Designing a minibinder against a Bacillaceae sigma factor

A tryptophan on one of the target's helices is the most distinctive residue of this site, with a run of hydrophobic side chains to one side and a cluster of lysines and arginines to the other. The target is an RNA polymerase sigma factor from Bacillaceae, and the binder is a helical protein of 90 residues. Nothing here rests on a binding measurement: every structure and every outcome is a prediction.

Target sequence: MQAHKENVSCDHKFSSMDKDDAIEQLMTQYGEEIKRLIYTYTKNWAQADDLTQDVFVQIYMKLDQFTGKSAIRTWIYSIAINRCKDFKKSWHFKNMQLFEKVISFTKADNRTPEVEAIQKDDDNFLMDKVMSLPIKYREVILLFYYKEFSVEEISVVTGINQGTVKTRLKRAREKLHTLYMGTRGETIE

Starting binder: MEPTTETFREALEAAADAYEEAGYLEEEVRELREAVREAPDDELFEVFGKASDIYERVNELDDDDVDEAYEELFDLARELLEALRRRAEQ

Predicted complex (target, then binder):
Amino acid sequence: MQAHKENVSCDHKFSSMDKDDAIEQLMTQYGEEIKRLIYTYTKNWAQADDLTQDVFVQIYMKLDQFTGKSAIRTWIYSIAINRCKDFKKSWHFKNMQLFEKVISFTKADNRTPEVEAIQKDDDNFLMDKVMSLPIKYREVILLFYYKEFSVEEISVVTGINQGTVKTRLKRAREKLHTLYMGTRGETIE
Amino acid sequence: MEPTTETFREALEAAADAYEEAGYLEEEVRELREAVREAPDDELFEVFGKASDIYERVNELDDDDVDEAYEELFDLARELLEALRRRAEQ
Repeated sequence: MQAHKENVSCDHKFSSMDKDDAIEQLMTQYGEEIKRLIYTYTKNWAQADDLTQDVFVQIYMKLDQFTGKSAIRTWIYSIAINRCKDFKKSWHFKNMQLFEKVISFTKADNRTPEVEAIQKDDDNFLMDKVMSLPIKYREVILLFYYKEFSVEEISVVTGINQGTVKTRLKRAREKLHTLYMGTRGETIE
Repeated sequence: MEPTTETFREALEAAADAYEEAGYLEEEVRELREAVREAPDDELFEVFGKASDIYERVNELDDDDVDEAYEELFDLARELLEALRRRAEQ
């Protein structure tokens, strides 16, 4: 792919740029793809927006630490994925008081209103199947096929060793094949 | 799936079952199972916190049943909180 031709040598400039200029360029270039990545963890666009802003604040604060040993894109993805994992770890603690308060209002009326069930990205039926996978399979499929990271780069951004990345990719493809054959009768790969 | 306190308790039991079958942290899983059975509805979110703490330790085992049970539990907790929040705002 042509995307990796100029990655590391061009990316050195971000650590020496004015930080406000650097972050503006990074948000423009990576903001949407990072938001879409984060959505695969939150399954909620408003939360994905909030976490994306947090990620770019973290990038701004850590920009002086970027050494250029890896592509800037790889470095940004590592920060974003770590924030998503931290989000899930802390979610219960942050929402415990709210849950306790709102449950007292539910009363004996135990019918829930229909929540808008599905807000799909309009045109990607395959993406719906990817999103139905457990997160450990979903993340490696997205990183490998949609973001075009190598197995080594996925290992770096997720912290998962390369052997496990390969095994998860294999299992993810098998699960997608089964889902696709059950609904469309076609093989993905 | 309907996000109710009943289905939330069922998802907590399913996570406890998956953790027990994985065979790790047996004391903590036993305590979780007791908490799921005995906690009143307004303490279920604290019980969910216990389930989440166990998951952070066992997810390294790469057990599909554990991972699927916890992800369903987490999604249901999120949906339940959103549904309850919407009611409180009305």

Each variant is made from the best design so far and compared with it.

Problem: What happens with D63E, in the loop between binder helices 3 and 4?

Solution: Predicted affinity is lower, and the starting design stays. D63 only grazes target K136, and the glutamate variant cannot be placed reliably on the target. So faint a contact does not explain the loss.

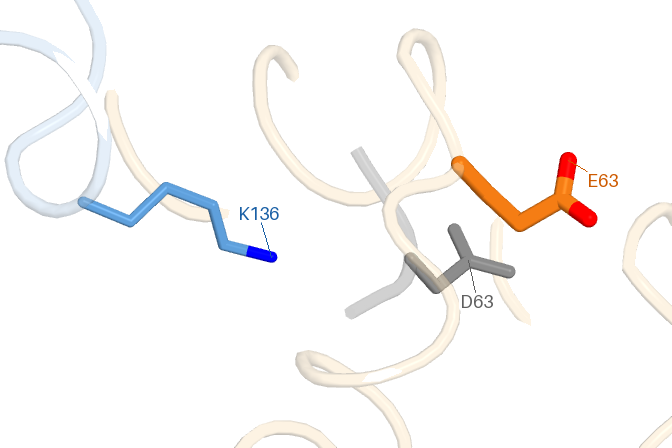
D63E beside target K136, with the old side chain gray, the new one orange and target residues blue. Throughout, dashed lines are the polar contacts of just the one model drawn; some don't hold up in repeat predictions, and the text doesn't count them.

Problem: How does F48M, in binder helix 3, fare?

Solution: The calculation disfavors it, and F48 is kept. The phenylalanine rests against target W91 and H92, while with methionine the binding position becomes uncertain. A flat ring probably suits these aromatic neighbors better than a flexible chain.

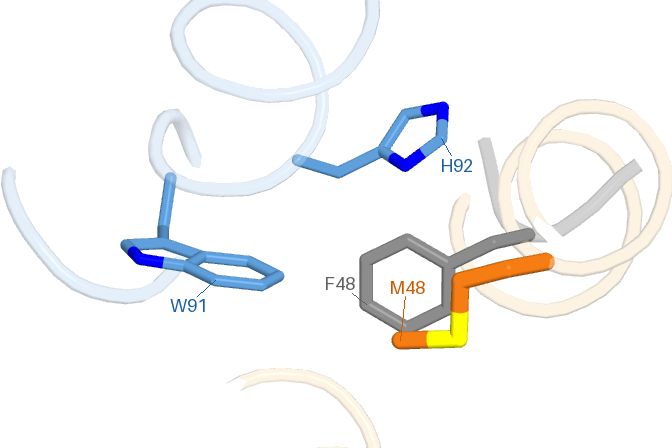
F48M with target W91 and H92.

Problem: What do F74W and R78Q do together in binder helix 4?

Solution: The modelled interaction gets stronger, and this variant becomes the best design so far. W74 lies against target K88 and W91 as F74 did, and Q78 keeps the arginine's contact with W91. Elsewhere, binder E46 reaches target M96, and the backbones of binder N59 and D62 hydrogen bond to K136 and R171. Binder D64 loses its salt bridge to K136, and E68 leaves target P134. A larger ring and one less positive charge near a basic surface could both help, but neither swap can be credited alone.

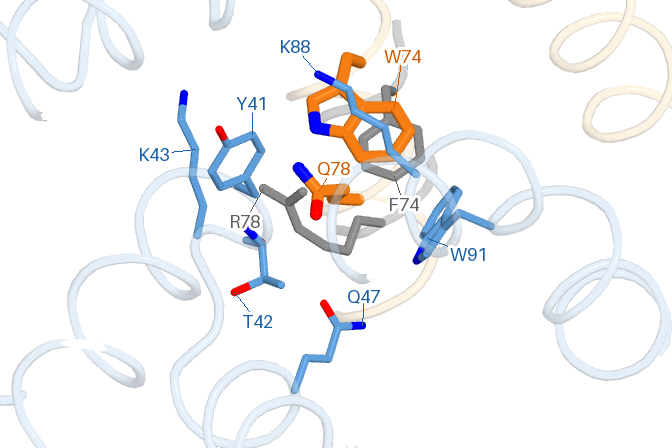
F74W and R78Q with target residues including Q47, K88 and W91.

Problem: What follows from L81Y, further along helix 4?

Solution: It is predicted to destabilize the complex and is dropped. L81 nestles among target W91, N95, L98 and F99. Tyrosine adds a hydrogen bond to N95 but loses F99, and binder A88 comes away from target V102 and F105. The ring may be too bulky to let the helix lie close.

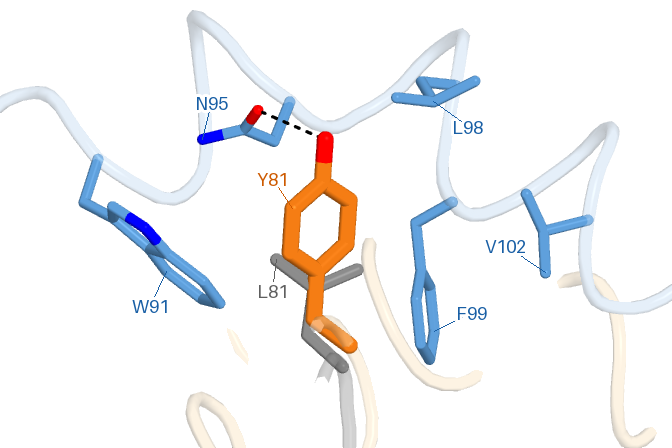
L81Y with target W91, N95, L98, F99 and V102.

Problem: How does the calculation judge D67N, early in helix 4?

Solution: Predicted affinity is much lower, so D67 stays. The aspartate sits against target P134, forms a salt bridge with K136 and hydrogen bonds to Y137. With asparagine, no dependable arrangement of the complex emerges. The two side chains are nearly the same size, which points to the negative charge as the important feature.

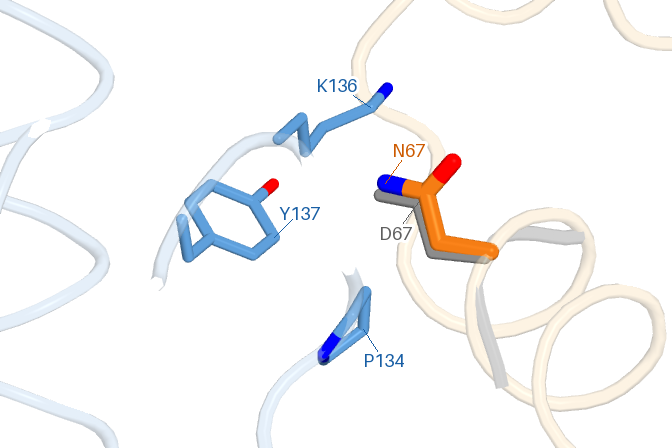
D67N, laid onto the earlier design's pose, with target P134, K136 and Y137.

Problem: What is the effect of W74I in helix 4?

Solution: The swap is predicted to be very damaging and is discarded. W74 lies against target K88 and W91, whereas the isoleucine variant has no reliable placement. Phenylalanine also made these contacts, so the position appears to need an aromatic face that a short, branched chain cannot supply.

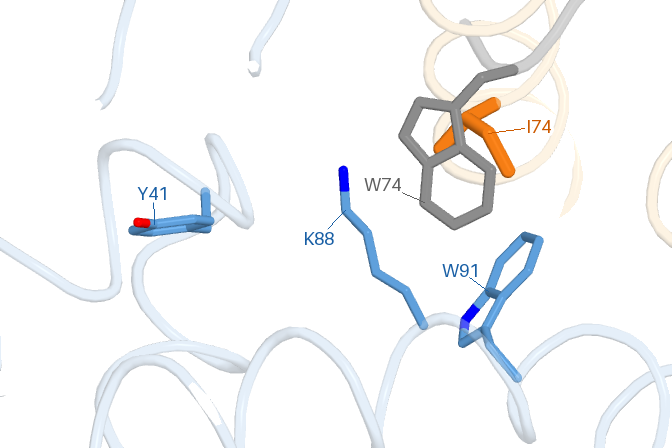
W74I with target Y41, K88 and W91.

Problem: What comes of K50F in helix 3?

Solution: It is predicted to be tolerated, with no clear gain, and K50 is retained. Neither side chain makes lasting contact with the target, so the ring has no partner there. A salt bridge between binder R86 and target E116 disappears at little apparent cost.

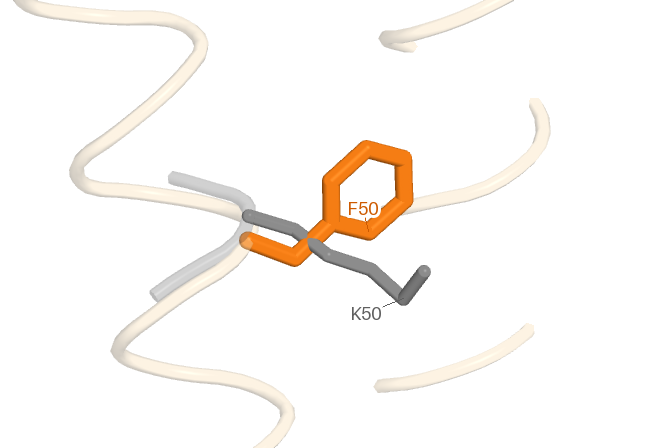
K50F, with no target residue close enough to be drawn.

Problem: How does the complex respond to E71K in helix 4?

Solution: The modelled interaction gets far weaker, and E71 stays. The glutamate forms salt bridges with target K43 and R138, touches P134 and hydrogen bonds to the backbone of I135. With lysine, the binder's position is in doubt. Reversing the charge probably turns attraction into repulsion.

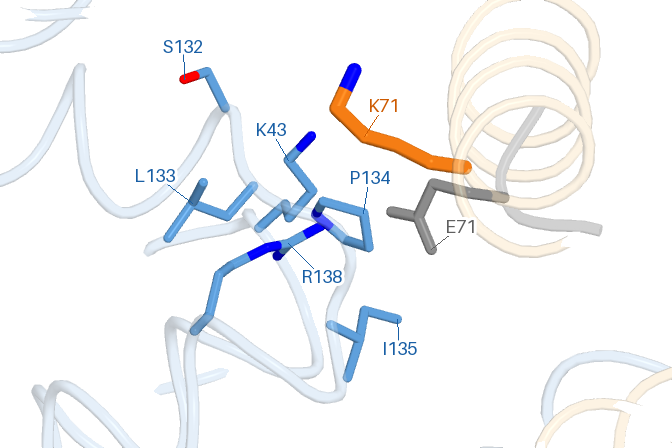
E71K with target residues including K43, P134, I135 and R138.

Problem: What about F48Q in helix 3 combined with E71M in helix 4?

Solution: The pair is strongly disfavored by the calculation, and neither swap is kept. Glutamine removes the ring that meets target W91 and H92, while methionine removes the charge that pairs with K43 and R138. No trustworthy model of the complex results. Either change could be responsible, since both positions have already proved sensitive.

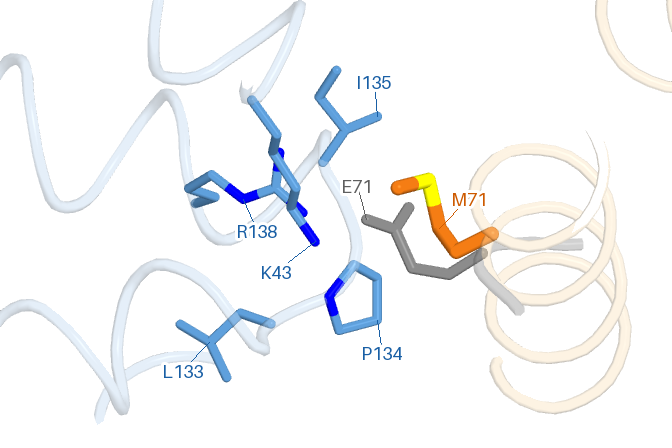
E71M with target residues including K43, P134, I135 and R138.

Problem: What does D64Y do at the start of helix 4?

Solution: Predicted affinity is much higher, making this the best design so far. D64 had been forming salt bridges with target R171 and K175. Tyrosine gives these up and settles against P134, Y137 and K175. Binder D67 also moves against Y137, and W74 gains a hydrogen bond to the backbone of target K88, though E71 loses its bond to I135. Covering this patch with a ring seems to be worth more than the charge pairs it replaces.

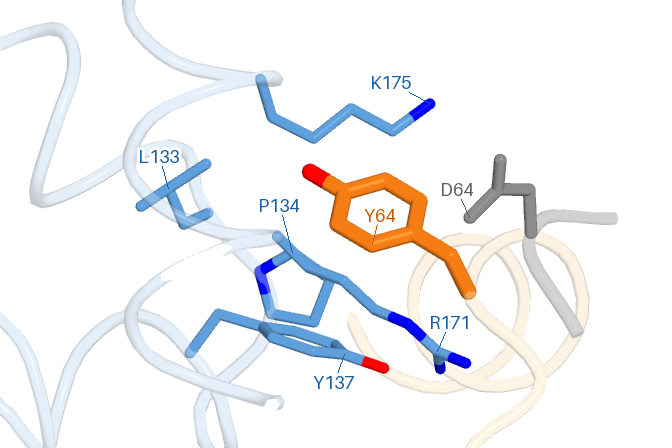
D64Y with target L133, P134, Y137, R171 and K175.

Problem: Where does E71D, in helix 4, leave the design?

Solution: Predicted affinity is about the same, and E71 is kept. The glutamate at this stage pairs with target K43, K88 and R138. The shorter aspartate holds only K88 of these, but stays against P134, touches I135 and hydrogen bonds to its backbone. Alongside the lysine and methionine variants, this suggests that a negative charge matters more than its exact reach.

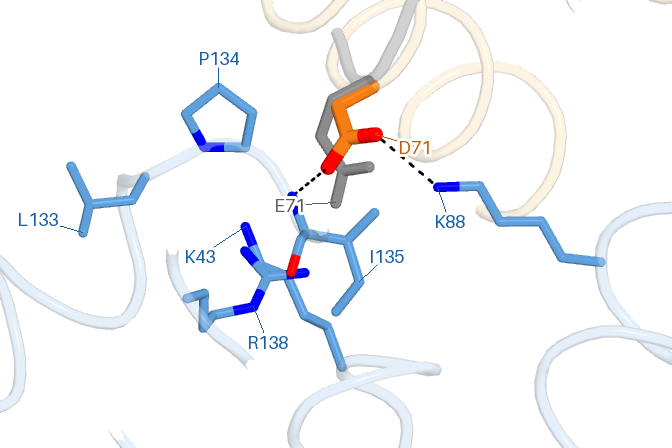
E71D with target residues including K43, K88, I135 and R138.

Problem: What is the result of T5V in binder helix 1?

Solution: The modelled interaction is essentially unchanged, and the swap is not adopted. Threonine and valine are similar in shape, and each just brushes target I103. There is probably too little contact for the extra hydrophobicity to count.

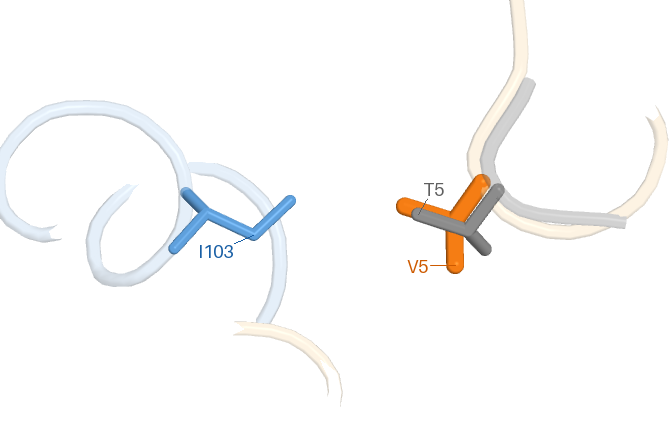
T5V with target I103.

Problem: How does D67F, in helix 4, turn out?

Solution: It is predicted to destabilize the complex severely, so D67 remains. Phenylalanine still touches target P134, K136 and Y137, but the salt bridge to K136 and the hydrogen bond to Y137 are gone. Binder N59 and D62 also lose their bonds to K136, and L44 leaves target F99. New contacts from binder F45, E68 and E71 do not compensate. As with asparagine, the missing charge is the likely cause.

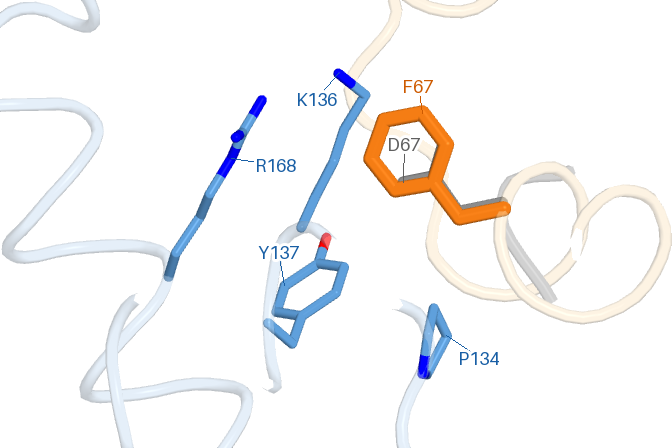
D67F with target P134, K136, Y137 and R168.

Problem: What changes with F45W in helix 3?

Solution: Predicted affinity is lower, and F45 stays. The phenylalanine fits against target W91, N95, M96 and F99, and tryptophan trades N95 for H92. Binder L44, E46 and E56 lose their contacts with target F99, M96 and K89, respectively, suggesting that the larger ring nudges helix 3 out of place.

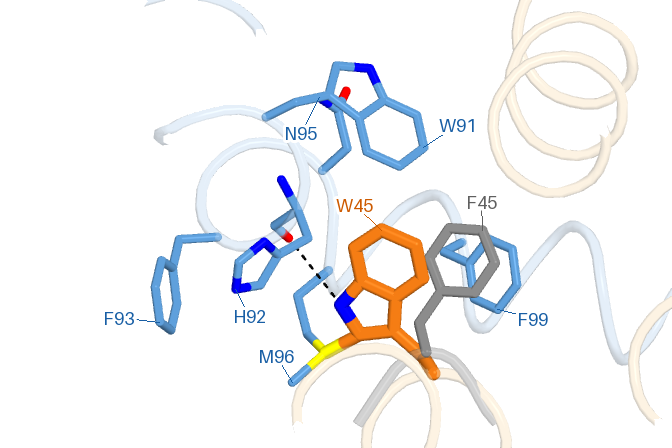
F45W with target residues including W91, H92, N95, M96 and F99.

Problem: What does the calculation make of G49T in helix 3?

Solution: It disfavors the swap, which is set aside. G49 skims target H92, and threonine only skims M96. Binder T5, E71 and R85 gain contacts, but L44, E46 and E56 lose the same ones as with F45W. There may be little room for a branched side chain here.

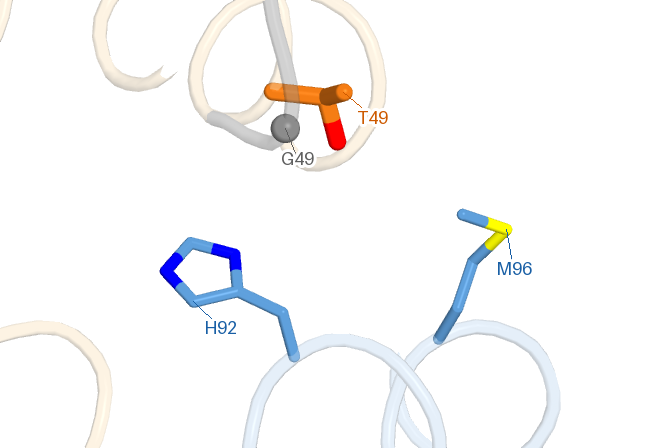
G49T with target H92 and M96.

Problem: What happens with D62R, in the loop before helix 4?

Solution: The modelled interaction becomes much weaker, and D62 is kept. The aspartate forms salt bridges with target K136 and R168, and its backbone hydrogen bonds to R171. The arginine variant cannot be positioned with confidence, plausibly because it brings a positive charge into an already positive cluster.

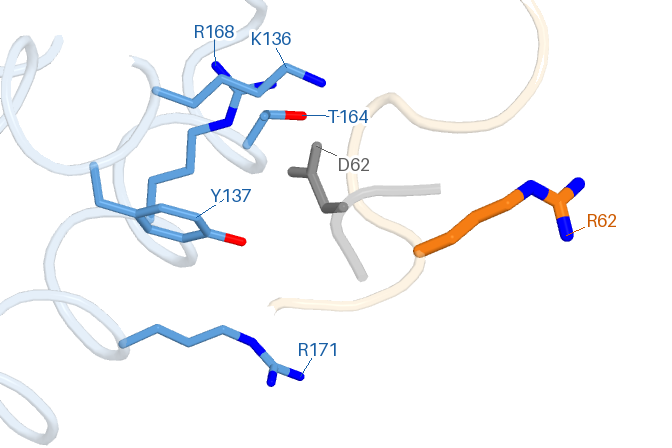
D62R with target residues including K136, R168 and R171.

Problem: How does A77S, in helix 4, fare?

Solution: It is predicted to be advantageous and is carried forward. A77 simply touches target W91, whereas serine hydrogen bonds to it while adding little bulk. That bond may outweigh the drawbacks: binder F45 loses contact with W91, E71 loses its salt bridge to K88, and R87 comes near the like-charged target R111.

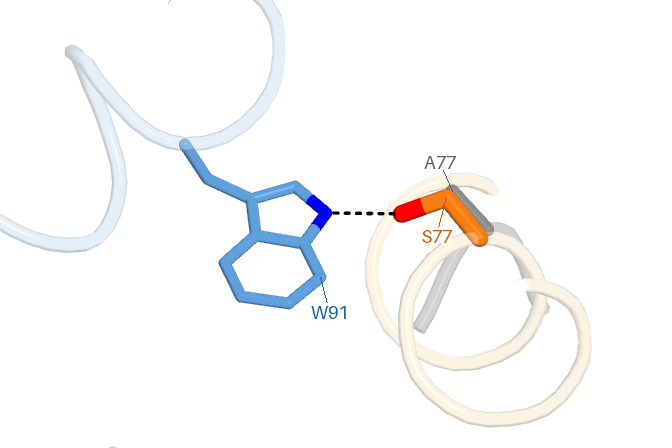
A77S with target W91.

The best design overall carries D64Y, F74W, S77 in place of alanine, and R78Q. Its predicted affinity is much higher than that of the starting binder, and its interface is modelled with confidence.

Final binder: MEPTTETFREALEAAADAYEEAGYLEEEVRELREAVREAPDDELFEVFGKASDIYERVNELDDYDVDEAYEELWDLSQELLEALRRRAEQ

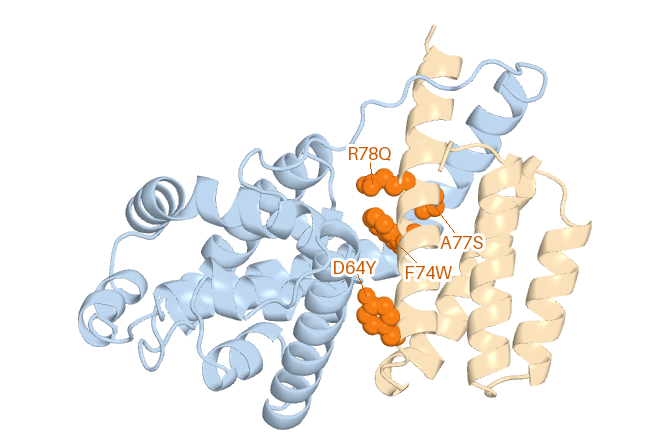
The whole final complex, with the target pale blue, the binder pale orange and the side chains that differ from the start as orange spheres.

Around target W91, the predictions favor close-fitting side chains: aromatic rings at binder positions 48 and 74, and a serine at 77 for hydrogen bonding. Q78, which arrived together with W74, also touches W91 and in the final model hydrogen bonds to target Q47 and the backbone of T42. Along the stretch from target N95 to I103, phenylalanine at binder position 45 and leucine at 81 are preferred to larger rings, with L44, L80, L84 and A88 completing the hydrophobic contact.

On the basic side of the site, the predictions favor acidic binder residues: D62 facing target K136 and R168, D67 facing K136 and Y137, and glutamate or aspartate at 71 near K43, K88 and R138. Position 64 does better with a tyrosine covering target P134, Y137 and K175. The calculations argue against reversing the charge at 62 or 71, neutralizing 67, lengthening D63, removing the rings at 48 or 74, and adding bulk at 45, 49 or 81. The swaps tried at 5 and 50 make little predicted difference.